# Binding a Pseudomonadota phage protein

The site on this phage protein from Pseudomonadota posed a mixed chemical problem: a binder had to cover nonpolar and aromatic side chains while finding partners for nearby hydroxyls and backbone groups, which are costly to bury unpaired. All structures and outcomes described here came from computation, not experiment.

Target sequence: MISVKLIKDSTFKVTVESKTTTQHEVHVENNFYQALTKSRIGYEDLIKLSFEFLLEREPNTSILSRFDLEVISQYFPEYESEIKKRFKS

Starting binder, a 91-residue minibinder: MSEEVRRIAEEKFGAFAGKVLINEVEEVLRNGLDKEERIAFLKEQAKELKIDIDEYKEQGDDDMALQYQNEREIVKFMLNLLSGKESELNQ

Here is the predicted structure of the unmutated complex.
Amino acid sequence: MISVKLIKDSTFKVTVESKTTTQHEVHVENNFYQALTKSRIGYEDLIKLSFEFLLEREPNTSILSRFDLEVISQYFPEYESEIKKRFKS
Amino acid sequence: MSEEVRRIAEEKFGAFAGKVLINEVEEVLRNGLDKEERIAFLKEQAKELKIDIDEYKEQGDDDMALQYQNEREIVKFMLNLLSGKESELNQ
Repeated sequence: MISVKLIKDSTFKVTVESKTTTQHEVHVENNFYQALTKSRIGYEDLIKLSFEFLLEREPNTSILSRFDLEVISQYFPEYESEIKKRFKS
Repeated sequence: MSEEVRRIAEEKFGAFAGKVLINEVEEVLRNGLDKEERIAFLKEQAKELKIDIDEYKEQGDDDMALQYQNEREIVKFMLNLLSGKESELNQ
């Protein structure tokens, strides 16, 4: 289970309930959000899809506890195309 | 950073955290950032994490204690790389 809650501005608290529960603080730059989604989905939906993408590749205990969402794109070249596929459905 | 060190980091901490920590260390070493200042910062961070871990354990929140312990292990790994103790990472 992935829950996303706005803390302030564009910073969100993400709770992942799996075998263990982890919490993450995620910041989303508006320019990155706009470029990736063109506002077709909201910030919280983007973050949820992004965590689903990460969890397919590693356990929640291996996800950084605090990061800018765009960092995923720097290390997983397929991230942006996979996210786009998922919100079109 | 050697391919072996990258492999060890990703095996220990996962692909995401492993790649990020290696890049952060490489930026300190490559870009002329103050290495001693960065080491002092990481040592302080490790101390703060220990306090948080102990508080979570006292509260009975073992999941958060585990998450913070994992983060503290990442910090300790980075400290070893910055100090040049690469051989200890293979044990």

Initially, binder helix 2 covered the nonpolar patch around target L64, Y75 and F76, while helix 4 met target T20–Q23 and S65. Every edit below refers to a binder residue.

## 1. F13L/D63H/E71H

The F13L/D63H/E71H variant looked like a far worse binder than the starting design in prediction. It could not be placed reliably on the target. Originally, F13 made a backbone hydrogen bond to target S62, D63 bonded to the backbone of target T21, and E71 to target S65. Histidine may have substituted poorly for the carboxylates, but the edits were not separated.

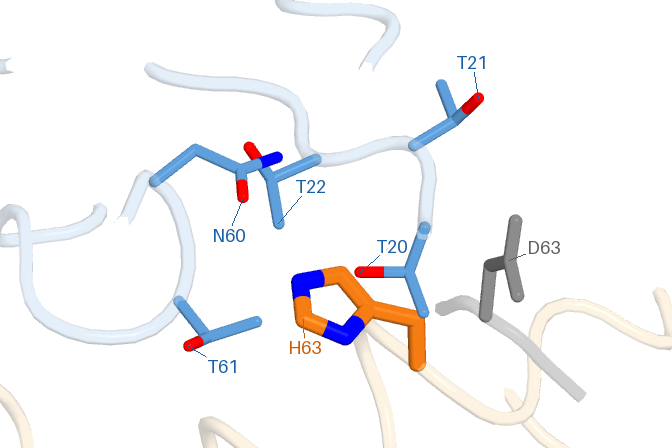
D63H laid onto the earlier pose near target T20–T22, N60 and T61, with the old side chain gray, the new one orange and target residues blue. These views use one predicted model apiece and draw its polar contacts as dashes; the discussion ignores those that don't recur across predictions.

## 2. K19R/D63N

Variant K19R/D63N, assessed against the target, showed a loss in predicted affinity. R19 kept lysine's contact with target Y75 and added a hydrogen bond to its backbone. N63, however, only grazed target T21, losing aspartate's bond and its packing against T20 and T21. A neutral amide is a weaker acceptor than a carboxylate, which may explain the loss.

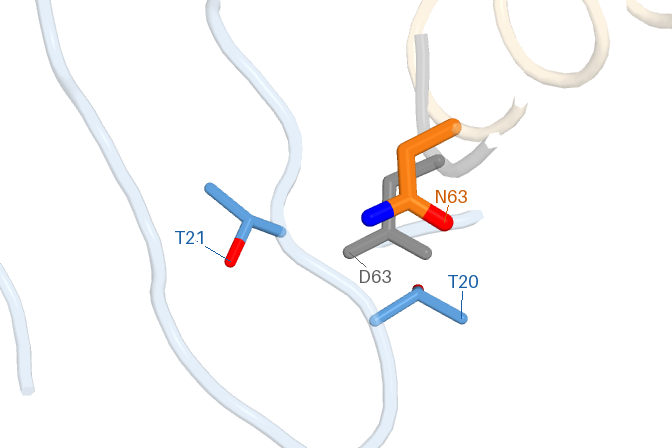
D63N beside target T20 and T21.

## 3. A15V/K19G

Through A15V/K19G the binder was modified, and its predicted affinity rose. V15 kept alanine's backbone hydrogen bond to target E58 and added nonpolar contact with target F76. G19 gave up most of lysine's contact with target Y75, which binder F16 now reached. Either the added packing or the removal of a long, charged side chain could have helped. This variant became the running best.

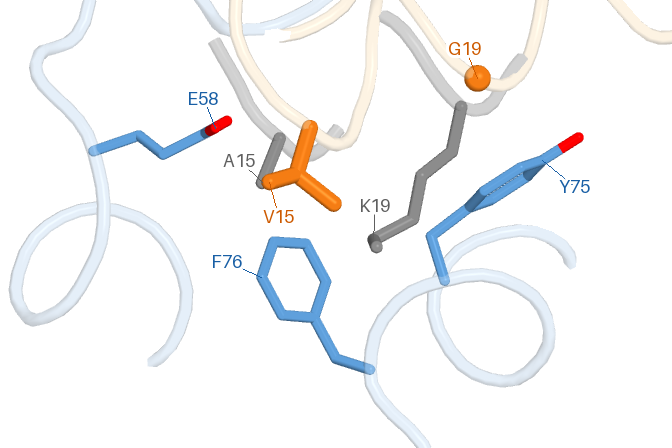
A15V and K19G with target E58, Y75 and F76.

## 4. R6K/R7K

Once R6K/R7K was made, the modelled interaction was strengthened. Neither helix 1 position touched the target consistently before or after, and binder N23 lost its hydrogen bond to target Y75, so the contacts did not explain the gain. Both lysines were carried forward.

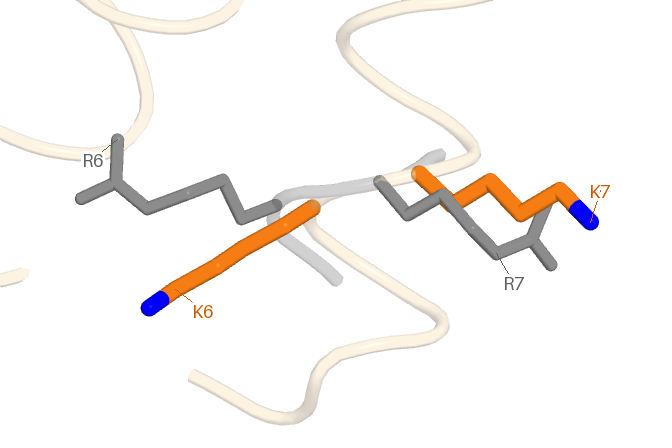
R6K and R7K, with no target residue close enough to be drawn.

## 5. F16V/I74K/N80L

The F16V/I74K/N80L variant looked like a better binder than the running best in the model. F16 had reached target L54, I63, L64, F67, V71, I72, Y75 and F76, and hydrogen-bonded to E58 through its backbone. The smaller V16 retained only L64, Y75 and F76. Positions 74 and 80 stayed clear of the target, while binder Q67 gained a hydrogen bond to target S65. Valine may have allowed better seating, although the remote edits could also have been responsible. All three were kept.

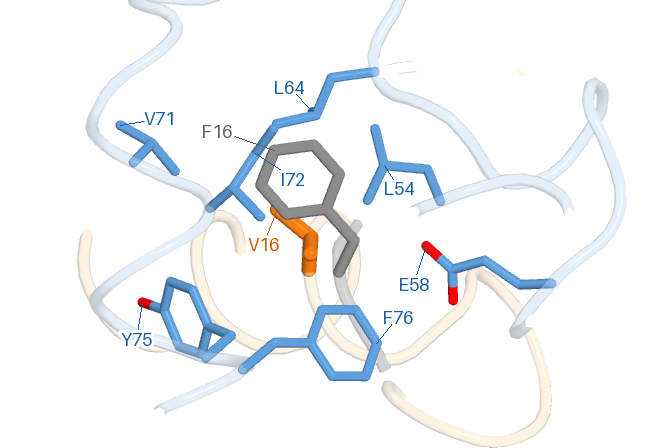
F16V among target L54, E58, L64, V71, I72, Y75 and F76.

## 6. G19K/K74I

Variant G19K/K74I showed a large loss in computed affinity. In the running best, G19 made a backbone hydrogen bond to target Y75; lysine replaced this with packing. Binder V16 lost Y75, and Q67 lost its bond to target S65. Lysine may have obstructed a close approach, though position 74, still away from the target, had reverted too.

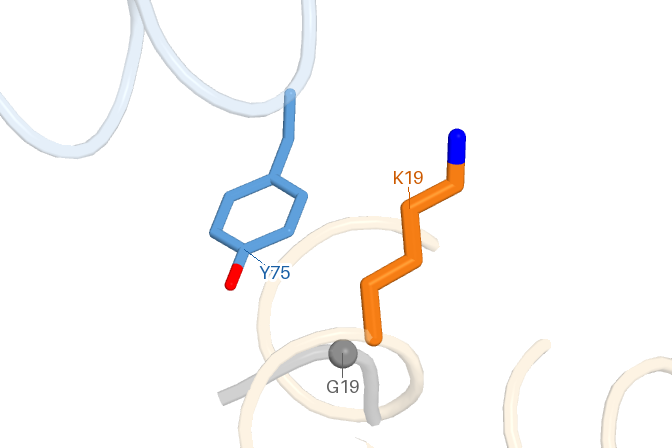
G19K beside target Y75.

## 7. F13Y/E71D

With F13Y/E71D, the binder's predicted affinity held about steady. Y13, like phenylalanine, only brushed target S62, and D71 kept the hydrogen bond to target S65. A shorter carboxylate apparently served that serine adequately. The running best was unchanged.

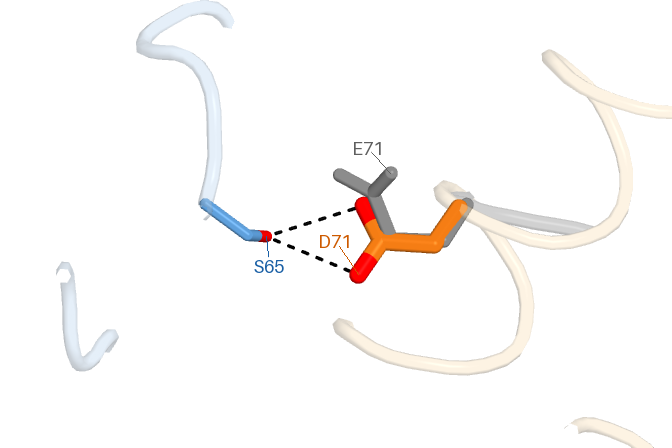
E71D beside target S65.

## 8. N23Q/E37Y/Q67F

Once N23Q/E37Y/Q67F was made, the modelled interaction was severely undermined. No dependable binding arrangement emerged. Binder N23 had scarcely met target Y75 and E37 had no stable contact, whereas Q67 had rested against target T22 and bonded to both S65 and the Q23 backbone. Phenylalanine's ring cannot make those bonds, so Q67F was the likeliest cause.

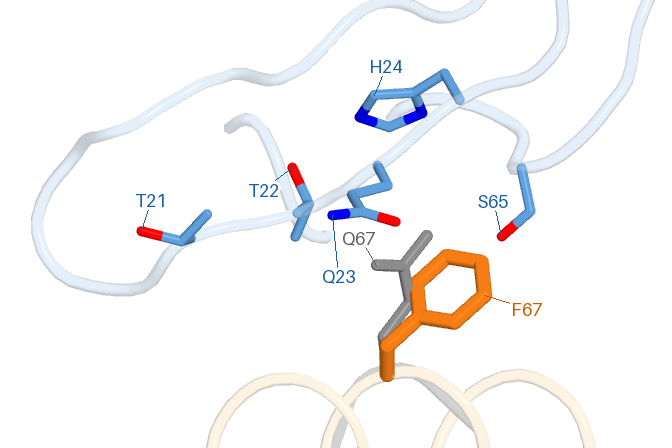
Q67F laid onto the earlier pose near target T21–H24 and S65.

## 9. A17G/L66F

The A17G/L66F variant was predicted to be a far worse binder than the running best. Removing alanine's methyl group left little contact with target L64, position 66 exchanged a glancing contact with target T20 for one with T61, and the binder shifted. Lost packing, a more flexible helix or the bulkier ring could each have contributed.

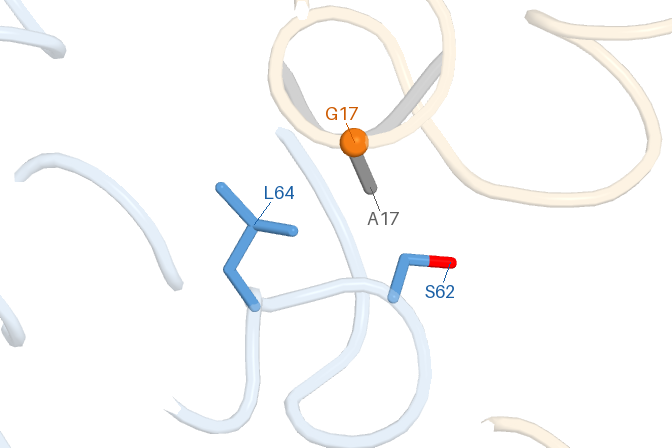
A17G near target S62 and L64.

## 10. Q67M/E71L

Variant Q67M/E71L gave a large loss in expected affinity, and its placement was uncertain. Both original side chains had hydrogen-bonded to target S65, and Q67 also to the target Q23 backbone. Their nonpolar replacements were similar in size, suggesting that this region needed polar partners.

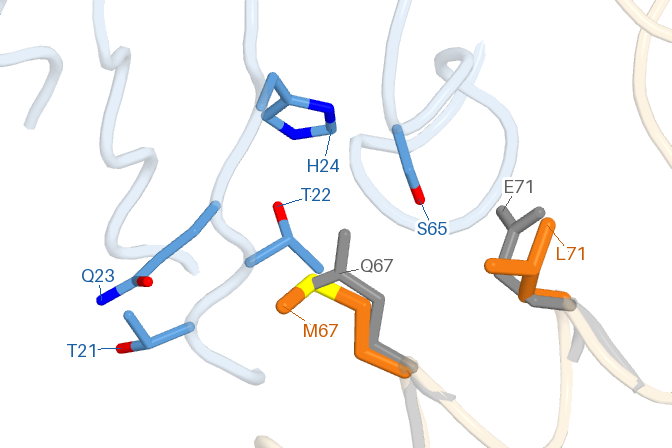
Q67M and E71L laid onto the earlier pose near target T21–H24 and S65.

## 11. V15A/L66Q/E71W

Through V15A/L66Q/E71W, the binder's predicted affinity fell sharply. The model gave no trustworthy complex. The edits trimmed the valine touching target F76, replaced a leucine marginally near target T20, and put a bulky indole where a carboxylate had met target S65. Their individual costs remained unknown.

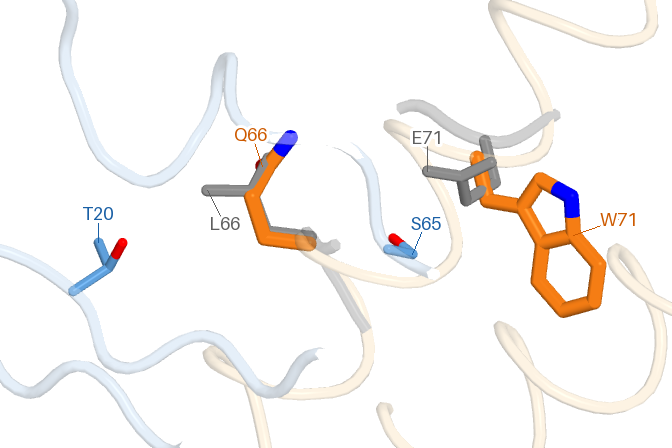
E71W and L66Q laid onto the earlier pose near target T20 and S65.

## 12. V15K/V20I

Once V15K/V20I was made, the computed interaction was greatly weakened. K15 retained target E58 and F76 and additionally reached Y75. I20 kept valine's packing and backbone bond with Y75 but traded target L64 for V71, and binder G19 lost its bond to Y75. The larger side chains may have crowded helix 2 against the tyrosine.

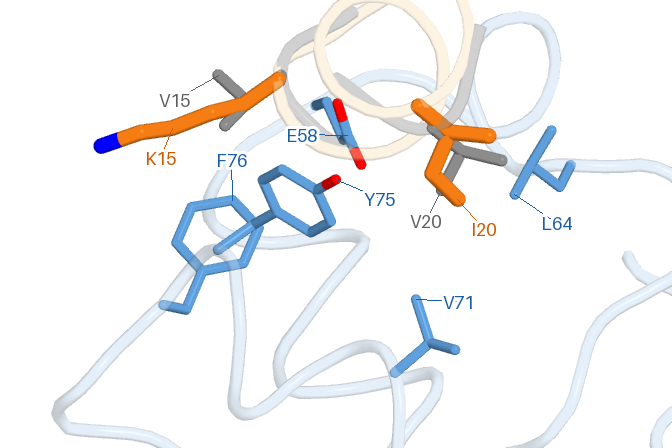
V20I and V15K with target E58, L64, V71, Y75 and F76.

## 13. D63G/M64F

The D63G/M64F variant looked like a far worse binder than the running best in prediction. F64 extended methionine's contact with target Q23 to T21 and T22, and binder Y68 gained a hydrogen bond to Q23. G63, however, lost the bond to the target T21 backbone and hardly reached T20 or T21. The new contacts may have been poor compensation for the aspartate.

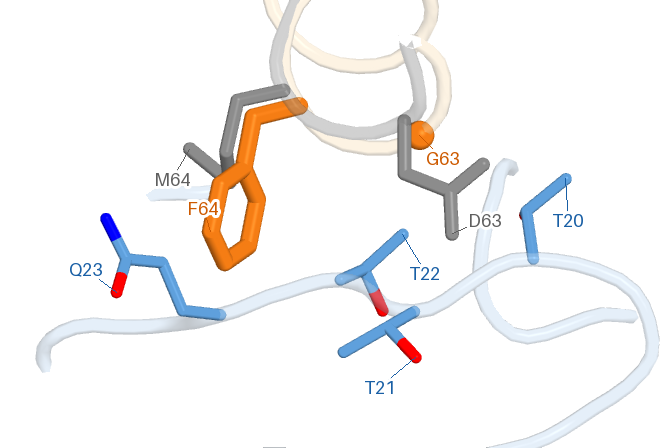
M64F and D63G along target T20–Q23.

## 14. V15P/A17Q

Variant V15P/A17Q showed a large loss in predicted affinity, with no well-defined placement. Proline lacks a backbone NH and may have disrupted the bond to target E58. Glutamine introduced a longer, polar group where alanine had fitted against target L64. Either could have unsettled helix 2.

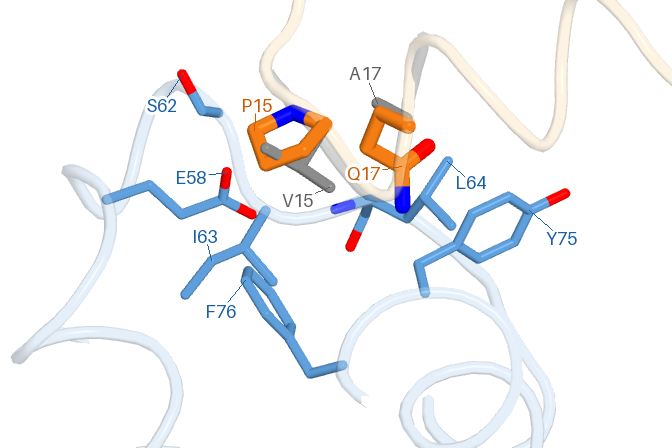
A17Q and V15P laid onto the earlier pose near target E58, S62–L64, Y75 and F76.

## 15. G19K/V20I/D63E

With G19K/V20I/D63E, modelled affinity fell steeply, and the binder's position could not be established. The edits enlarged the residues whose backbones had bonded to target Y75 and lengthened the acid facing target T21. Crowding was plausible, but no single edit could be blamed.

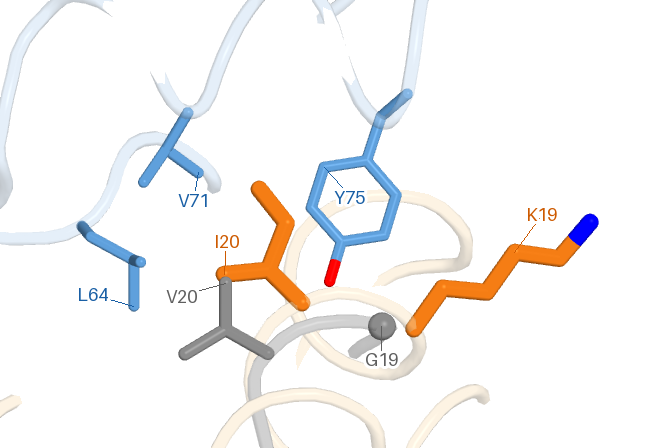
V20I and G19K near target L64, V71 and Y75.

## 16. V20A/Q67R/E71M

Once V20A/Q67R/E71M was made, the predicted interaction was badly undermined. The variant had no reliable docking geometry. Alanine offered less surface to target L64 and Y75, arginine could not replace glutamine as an acceptor, and methionine removed the carboxylate facing target S65. Both parts of the interface probably suffered.

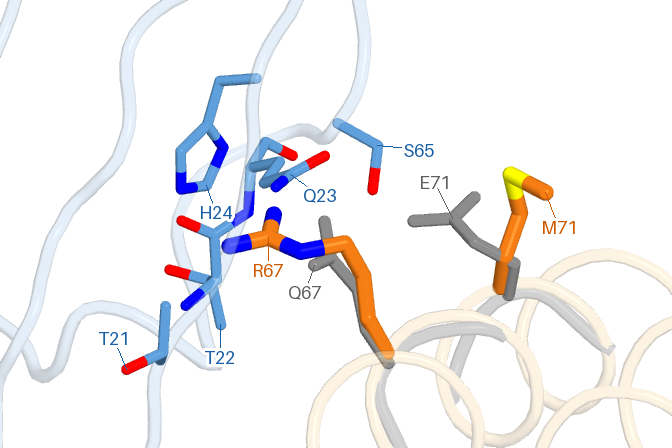
Q67R and E71M laid onto the earlier pose near target T21–H24 and S65.

## What the predictions favored

The best design came from step 5 and carried R6K/R7K/A15V/F16V/K19G/I74K/N80L. It was predicted to bind far better than the start, with a confidently modelled interface.

Final sequence: MSEEVKKIAEEKFGVVAGGVLINEVEEVLRNGLDKEERIAFLKEQAKELKIDIDEYKEQGDDDMALQYQNEREKVKFMLLLLSGKESELNQ

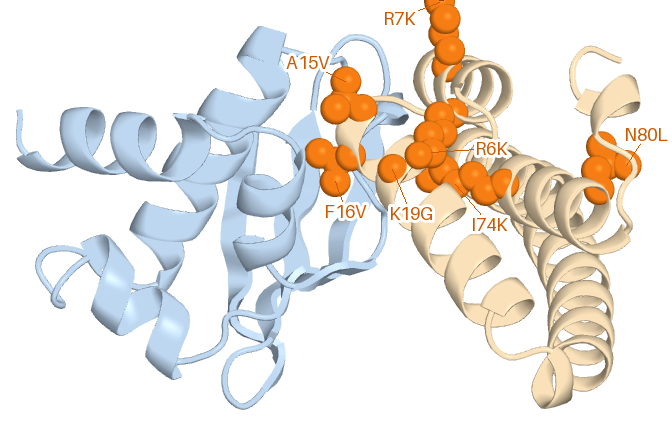
The final complex, with the target pale blue, the binder pale orange and side chains differing from the start as orange spheres.

Against target L64, Y75 and F76, the predictions favored compact nonpolar residues on binder helix 2: V15, V16, A17 and V20. Alongside G19, these allowed backbone hydrogen bonds to target E58 and Y75. Variants with lysine or proline at 15, lysine at 19, or a resized side chain at 17 or 20 fared poorly.

On binder helix 4, the predictions favored precisely placed polar groups: D63 for the target T21 backbone, Q67 for the Q23 backbone and S65, and glutamate or aspartate at 71 for S65, with M64 resting against Q23. They argued against replacing D63 or Q67, or removing the carboxylate at 71, even where other contacts were gained. Because edits always came in combination, these preferences remained inferences.